Engineer: The target is alpha-ribazole phosphatase from Lachnospiraceae: MRIYLIRHGKTPGNQLNRYIGITDEPVLEEDQEQLKKQNYPKAERLFVSPLLRCRQTAACIYPGQEQQVIQNLRECDFGRFENKNWKEMTGDAEYQAWVDSNATLPFPGGEDPQEFRDRACQGFLEGLKLCAEDGTESAAFVVHGGIIMAVLERFADRKKAFYEWHVGNGEGYEAEADPAAWSDASGQQPVLRVVNPIQMTKQQ

The starting design is a 71-residue minibinder: FSEESIEQFLRAIASLLRRFLRKLAQNADDISDEELERIVREFIDELKELIYAFFFGGGGASAAIKIFYPQ

A model of the two together, with the target as the first chain:
């Protein structure tokens, strides 16, 4: 089974390098037009985060294709850090404590980083389970940077640090998985063989 | 800046470099000059932000977190 993990297009907050989690803002108009012109791999099923930027990105990349929302694929709730960048939070004691913890402390008023990773992985497994039930051979997940990093940190056949899976807006990864691995009641986890990065390229 | 801070900064640079090199490898057979320039500019822009975060954002470990996590 072929799997495409795609990060949503650029938003105003992304332009400012802000933490954009539950802050529900649109993809920039220019970036929506660019997404429509880019060549992305075709997929039989399309899963999306409930957040507007992912639904818009999926509509640009896969026009007219039915989107299936998976709530657990929503981005991390960054709590008090939402819609701010590191420059704006310079001198904030809670932000510095979070940074000094190597990003392991809960976001104040937000999610715990480990609970986020577990939720992200549950959302991904939900999508794979649906694919296994109907014999789907290819699926696209239009999601967030944090979701992609969490899923690949856990399930990729190559071990990398969480941040090493980072991608730009409209970018992602193409991977392969055996659908039989997650239909097994033994609790076996999928193994994702990353085939290629996904990048914005002009349509042939 | 401490040796540890510099080492964390270099590891963060290595992460950006690996992503850049993978993009080049994926396109090696038919990359246009325009596409190459786009990939290079993206890498340089990311590197500039990382360098800025290192010098003005509290060192190497802090810079990696500040640049790679909020995306």
């Amino acid at each position: 089974m072929r799997i495409y993990l795609i990060r949503h297009g650029k938003t105003p907050g992304n332009q400012l390098n802000r933490y954009i989690g539950i802050t529900d803002e649109p993809v920039l108009e220019e970036d929506q037009e660019q997404l429509k012109k880019q060549n992305y791999p075709k997929a039989e099923r399309l899963f999306v985060s409930p957040l507007l930027r992912c639904r818009q990105t999926a509509a640009c990349i896969y026009p007219g294709q039915e989107q299936q929302v998976i709530q657990n694929l929503r981005e991390c709730d960054f709590g008090r850090f939402e819609n701010k960048n590191w420059k704006e939070m310079t001198g904030d004691a809670e932000y510095q404590a979070w940074v000094d913890s190597n990003a392991t402390l809960p976001f104040p008023g937000g999610e715990d980083p480990q609970e986020f990773r577990d939720r992200a992985c549950q959302g991904f497994l939900e999508g794979l389970k649906l694919c296994a039930e109907d014999g789907t051979e290819s699926a696209a997940f239009v999601v967030h940077g944090g979701i992609i990093m969490a899923v690949l940190e856990r399930f990729a056949d190559r071990k990398k640090a969480f941040y090493e899976w980072h991608v730009g807006n409209g970018e992602g990864y193409e991977a392969e998985a055996d659908p039989a691995a997650w239909s097994d009641a033994s609790g076996q986890q999928p193994v994702l063989r990353v085939v290629n990065p996904i990048q914005m390229t002009k349509q042939q | 800046f401490s040796e540890e801070s510099i080492e964390q900064f270099l590891r963060a640079i290595a992460s950006l470099l690996r992503r850049f090199l993978r993009k080049l490898a994926q396109n090696a057979d038919d990359i246009s000059d325009e596409e190459l320039e786009r990939i290079v500019r993206e890498f340089i822009d990311e590197l500039k932000e990382l360098i800025y975060a290192f010098f003005f954002g509290g060192g190497g470990a802090s810079a990696a977190i500040k640049i790679f996590y909020p995306q």

How does it sit?

Analyst: All structures and binding effects here are computed, not measured. The binder's first helix forms salt bridges with target Glu164 and Glu171, and its second lies against target Trp86 and Lys87. The third meets an aromatic surface including target Tyr19, Trp98 and Tyr163, while the binder's terminal Gln71 hydrogen-bonds to target Arg7. This design is our first reference.

Engineer: What do the binder substitutions R19K and I67N do?

Analyst: Binder Arg19 pairs with target Glu171, and Ile67 grazes target Trp86. Predicted binding is far weaker, with no reliable placement. Lysine may not reproduce arginine's reach, or asparagine may unsettle the helix, but the effects cannot be separated.

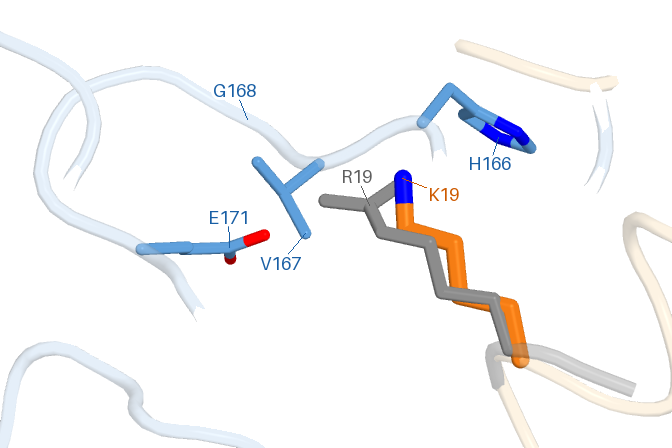
R19K overlaid on the reference pose, with the old side chain gray, the new one orange, and target His166, Val167, Gly168 and Glu171 blue. Only one of the repeated predictions is pictured each time, with dashes for its possible hydrogen bonds; the text follows the consensus of the predictions, so the two can differ.

Engineer: What about Y52E with P70R?

Analyst: Binder Tyr52 brushes target Trp86, and Pro70 rests on target Tyr19. Predicted affinity rises, making this variant the reference. Glu52 lies against target Trp86 and forms a salt bridge with Lys87, while binder Glu49 shifts from that lysine to target Asn17 and Trp86. Arg70 contacts target Asn17, Arg18 and Tyr19, hydrogen-bonding to the first. Either substitution could account for the gain.

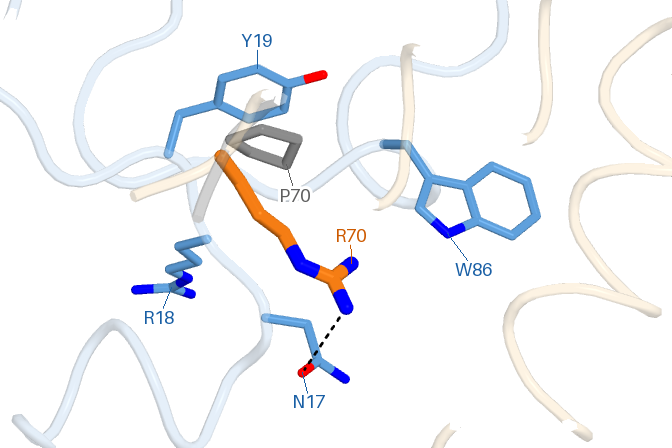
P70R beside target Asn17, Arg18, Tyr19 and Trp86.

Engineer: And K23R with F68L?

Analyst: Binder Lys23 pairs with target Glu171 and touches Gln199; binder Phe68 sits against target Tyr163 and His166. The modelled interaction gets weaker. Arg23 loses the salt bridge, while Leu68 keeps both neighbours and adds a backbone hydrogen bond to target His166. The lost charge pair or the missing ring may be responsible.

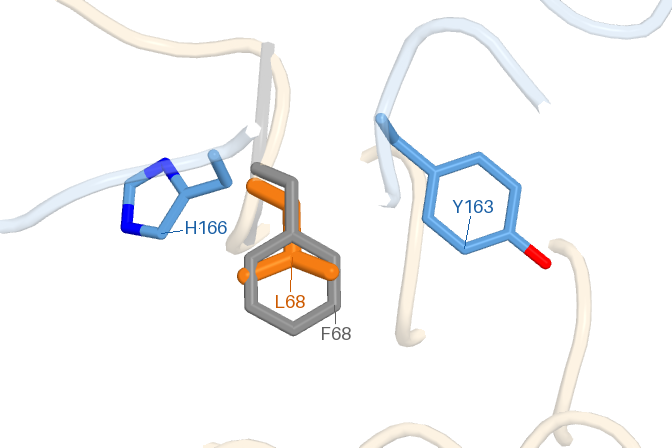
F68L beside target Tyr163 and His166.

Engineer: Suppose F68L comes with D30N instead?

Analyst: Binder Asp30 is in a loop with no persistent target contact, and Phe68 sits as before. This variant is less likely to bind, by the model. Asn30 also makes no lasting contact, so suspicion falls on Leu68. It reaches the same target residues, but probably fits them less well than a broad aromatic ring.

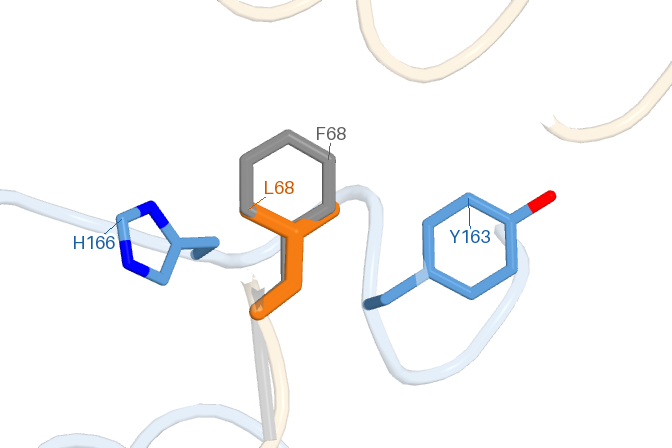
F68L in the variant with D30N, near target Tyr163 and His166.

Engineer: How do R19F and I65H fare?

Analyst: Binder Arg19 bonds to target His166 and Glu171, and Ile65 nestles against target Trp98, Asn102 and Ala103. Predicted affinity falls sharply, and no dependable pose emerges. Phenylalanine cannot make a salt bridge, and histidine is more polar than isoleucine; either could matter.

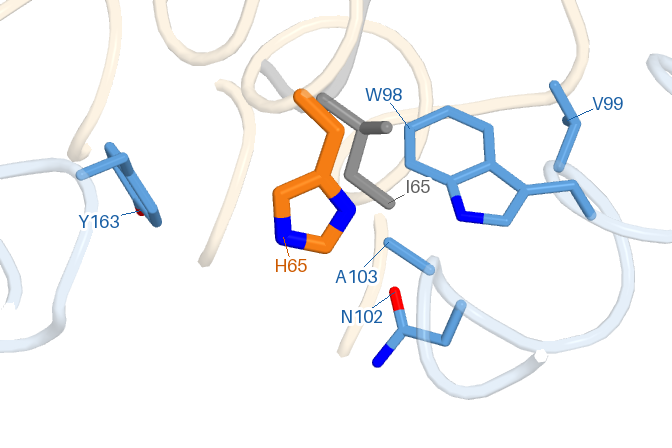
I65H among target Trp98, Val99, Asn102, Ala103 and Tyr163.

Engineer: What happens with Q26I and E49R?

Analyst: Binder Gln26 skims target Gln199, while Glu49 hydrogen-bonds to target Asn17 and Trp86. Predicted binding is much weaker, and the pose is too uncertain to read contacts from. Reversing the charge at binder position 49, near target Lys87, is a plausible cause, though Q26I may contribute.

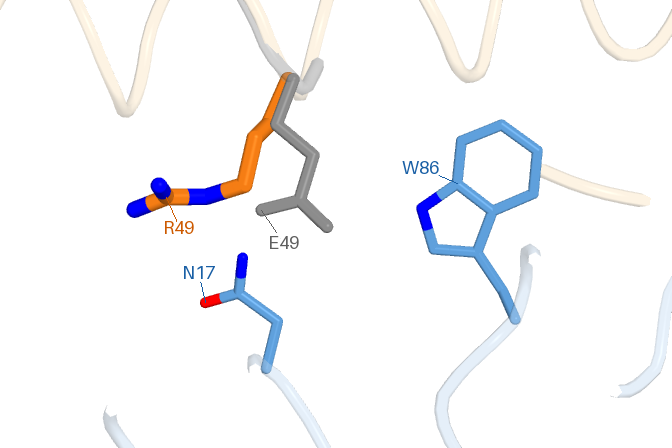
E49R overlaid on the reference pose, with target Asn17 and Trp86.

Engineer: And E49L with I65V?

Analyst: Binder Glu49 has those hydrogen bonds, and Ile65 lies on the patch around target Trp98. The modelled interaction weakens. Leu49 still touches target Asn17 but loses the bonds, whereas Val65 keeps the patch and adds target Val99. Losing the carboxylate seems the likelier cost, and contacts gained elsewhere apparently do not repay it.

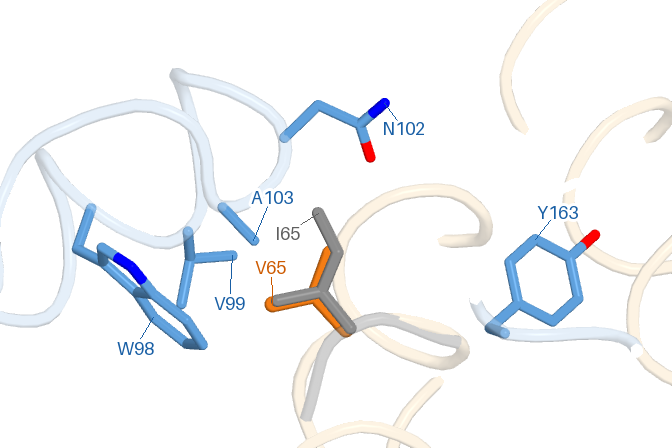
I65V among target Trp98, Val99, Asn102, Ala103 and Tyr163.

Engineer: What of E52R and I67M?

Analyst: Binder Glu52 rests on target Trp86 and pairs with Lys87; binder Ile67 only grazes that tryptophan. By the model, this variant is far less likely to bind. Arg52 puts a positive charge beside target Lys87, and Met67 has no stable contact. Turning attraction into repulsion probably explains much of the loss.

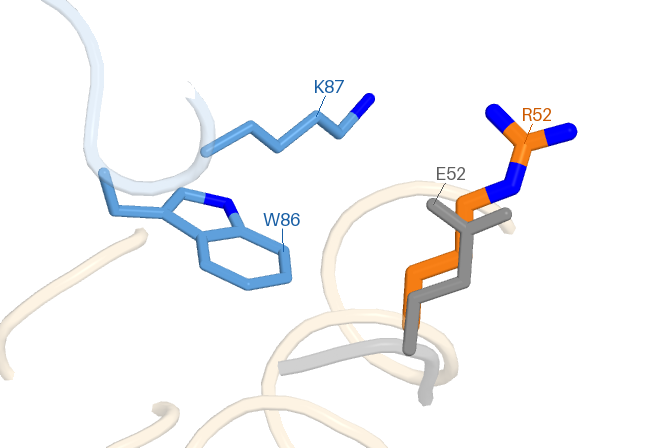
E52R beside target Trp86 and Lys87.

Engineer: How about R22Q with Q26N?

Analyst: Binder Arg22 lies on target Pro197, and Gln26 lightly touches target Gln199. Predicted affinity is about unchanged, so the reference stays. Gln22 only brushes those two residues, while Asn26 hydrogen-bonds to target Gln199. A small loss and gain may cancel, or this edge may matter little.

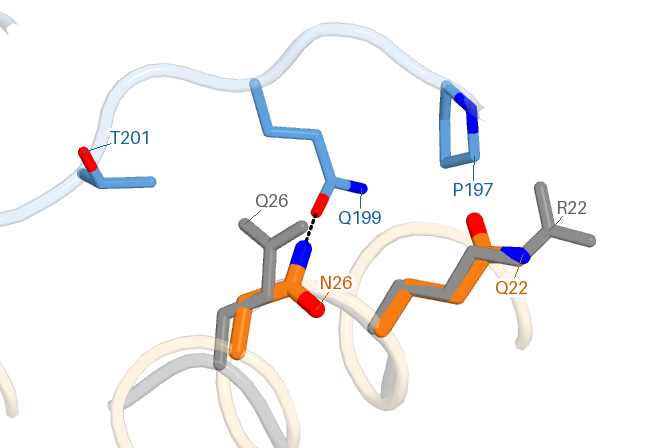
Q26N and R22Q near target Pro197, Gln199 and Thr201.

Engineer: What do E49D and K66A do?

Analyst: Binder Glu49 bonds to target Asn17 and Trp86, and Lys66 lies against target Trp86, Tyr95 and Val99. Predicted binding is far stronger, and both substitutions join the reference. Asp49 keeps the bond to target Trp86. Ala66 touches target Trp98 and makes a backbone hydrogen bond to target Tyr19. Binder Gly58 and Ser62 gain contacts, while Ile65 leaves its old patch. The small alanine may let the third helix settle differently, although its contribution is not isolated from that of Asp49.

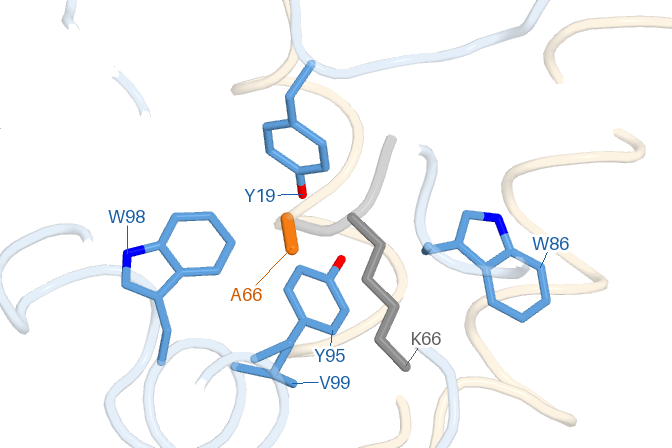
K66A among target Tyr19, Trp86, Tyr95, Trp98 and Val99.

Engineer: And K23R with Q71G?

Analyst: Binder Lys23 pairs with target Glu171. Binder Gln71 hydrogen-bonds to target Arg7, Asn14 and Gly145 and touches Glu75 and Met149. The modelled interaction holds about level, and neither substitution is kept. Arg23 trades the salt bridge for contact with target Gln199. Gly71 bonds to target Arg7 and Gly145 through its backbone, suggesting that the glutamine side chain is dispensable.

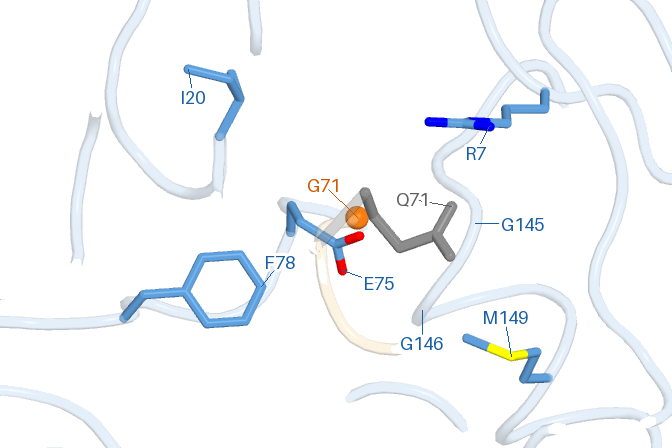
Q71G amid target Arg7, Ile20, Glu75, Phe78, Gly145, Gly146 and Met149.

Engineer: What about S62K and A66M?

Analyst: Binder Ser62 touches target Val99 and hydrogen-bonds to Asn102; binder Ala66 meets target Tyr19 and Trp98. Predicted affinity falls steeply. Lys62 loses the hydrogen bond. Met66 keeps its backbone bond but lies against target Trp86 and Val99, as the original lysine does, and binder Gly58 loses its bond to target Gln96. This fits a preference for a small residue at 66, though Lys62 may share the blame.

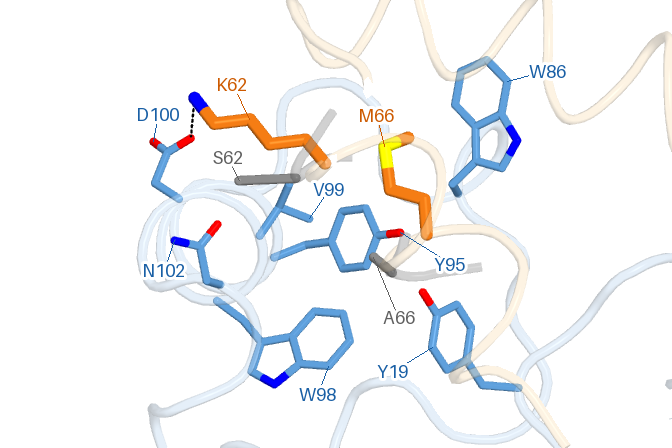
A66M and S62K with target Tyr19, Trp86, Tyr95, Trp98, Val99, Asp100 and Asn102.

Engineer: How do F56W and Q71Y compare?

Analyst: Binder Phe56 rests on target Trp86, and Gln71 occupies the pocket by target Arg7. The modelled interaction gets much weaker. Trp56 keeps its partner. Tyr71 reaches target Phe78, Phe116 and Phe162, among others, but lacks the bonds to target Asn14 and Gly145, and binder Arg70 loses its backbone bond to target Ile20. Extra bulk at either position may displace the binder.

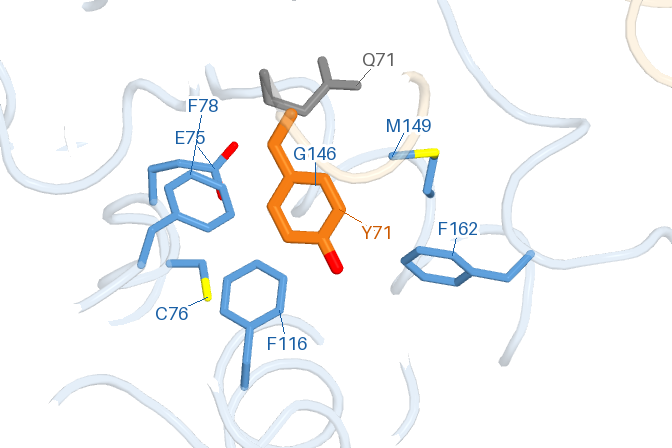
Q71Y amid target Glu75, Cys76, Phe78, Phe116, Gly146, Met149 and Phe162.

Engineer: And G58T with F68I?

Analyst: The backbone of binder Gly58 bonds to target Gln96, and Phe68 lies on target Tyr163 and His166. Binding becomes far less likely, by the model, with no trustworthy pose. The loop may need glycine's flexibility, and isoleucine, like leucine, removes the ring at 68.

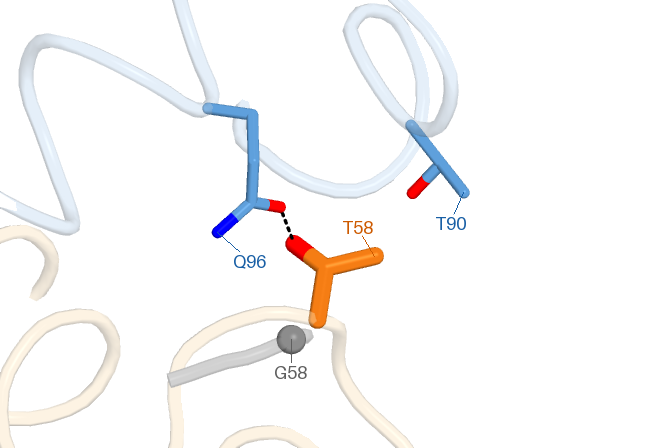
G58T near target Thr90 and Gln96.

Engineer: What happens with K23R and R70P?

Analyst: Binder Lys23 pairs with target Glu171, while Arg70 lies along target Asn17 to Tyr19 and bonds backbone to backbone with target Ile20. Predicted binding is far weaker. Arg23 scarcely reaches target Glu171, and Pro70 only grazes target Tyr19, Ile20 and Phe78. Since K23R is tolerated alongside Q71G, proline is the likelier cause: it has neither arginine's reach nor a backbone NH to donate.

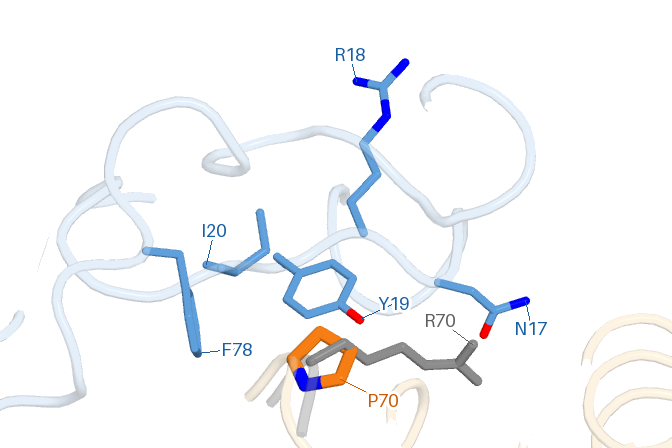
R70P beside target Asn17, Arg18, Tyr19, Ile20 and Phe78.

Engineer: Which design is best overall?

Analyst: The one carrying E49D, Y52E, K66A and P70R. Its predicted binding is far stronger than the starting design's, and its interface is modelled with confidence. Its sequence is: FSEESIEQFLRAIASLLRRFLRKLAQNADDISDEELERIVREFIDELKDLIEAFFFGGGGASAAIAIFYRQ

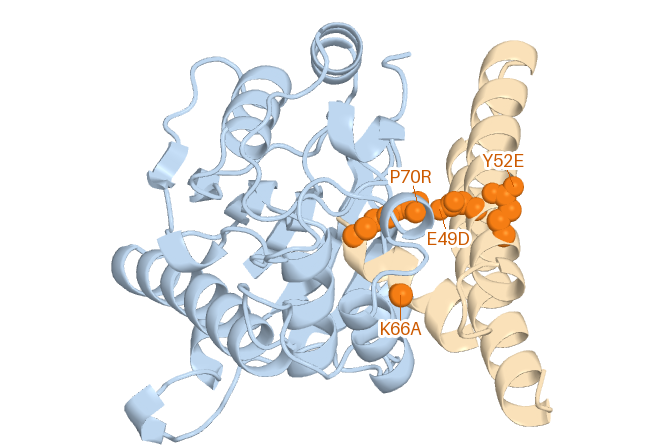
The final complex, with the target pale blue, the binder pale orange and side chains that differ from the start as orange spheres.

Engineer: So what does this target want from a binder?

Analyst: The substitutions come in pairs, so individual preferences are inferences. On the binder's second helix, the predictions favor acidic residues, Asp49 and Glu52, facing target Trp86 and Lys87. On the third, they favor a small Ala66 against target Trp98, an aromatic Phe68 against target Tyr163 and His166, and Arg70 along the target loop from Asn17 to Ile20. They also support keeping binder Arg19 opposite target Glu171, along with the binder's flexible Gly58 and small, polar Ser62. Binder positions 22 and 26 tolerate the polar changes tried, and 71 accepts glutamine or glycine. The predictions argue against positive charge at 49 or 52, long side chains at 66, aliphatic replacements at 68, proline at 70 and a bulky ring at 71.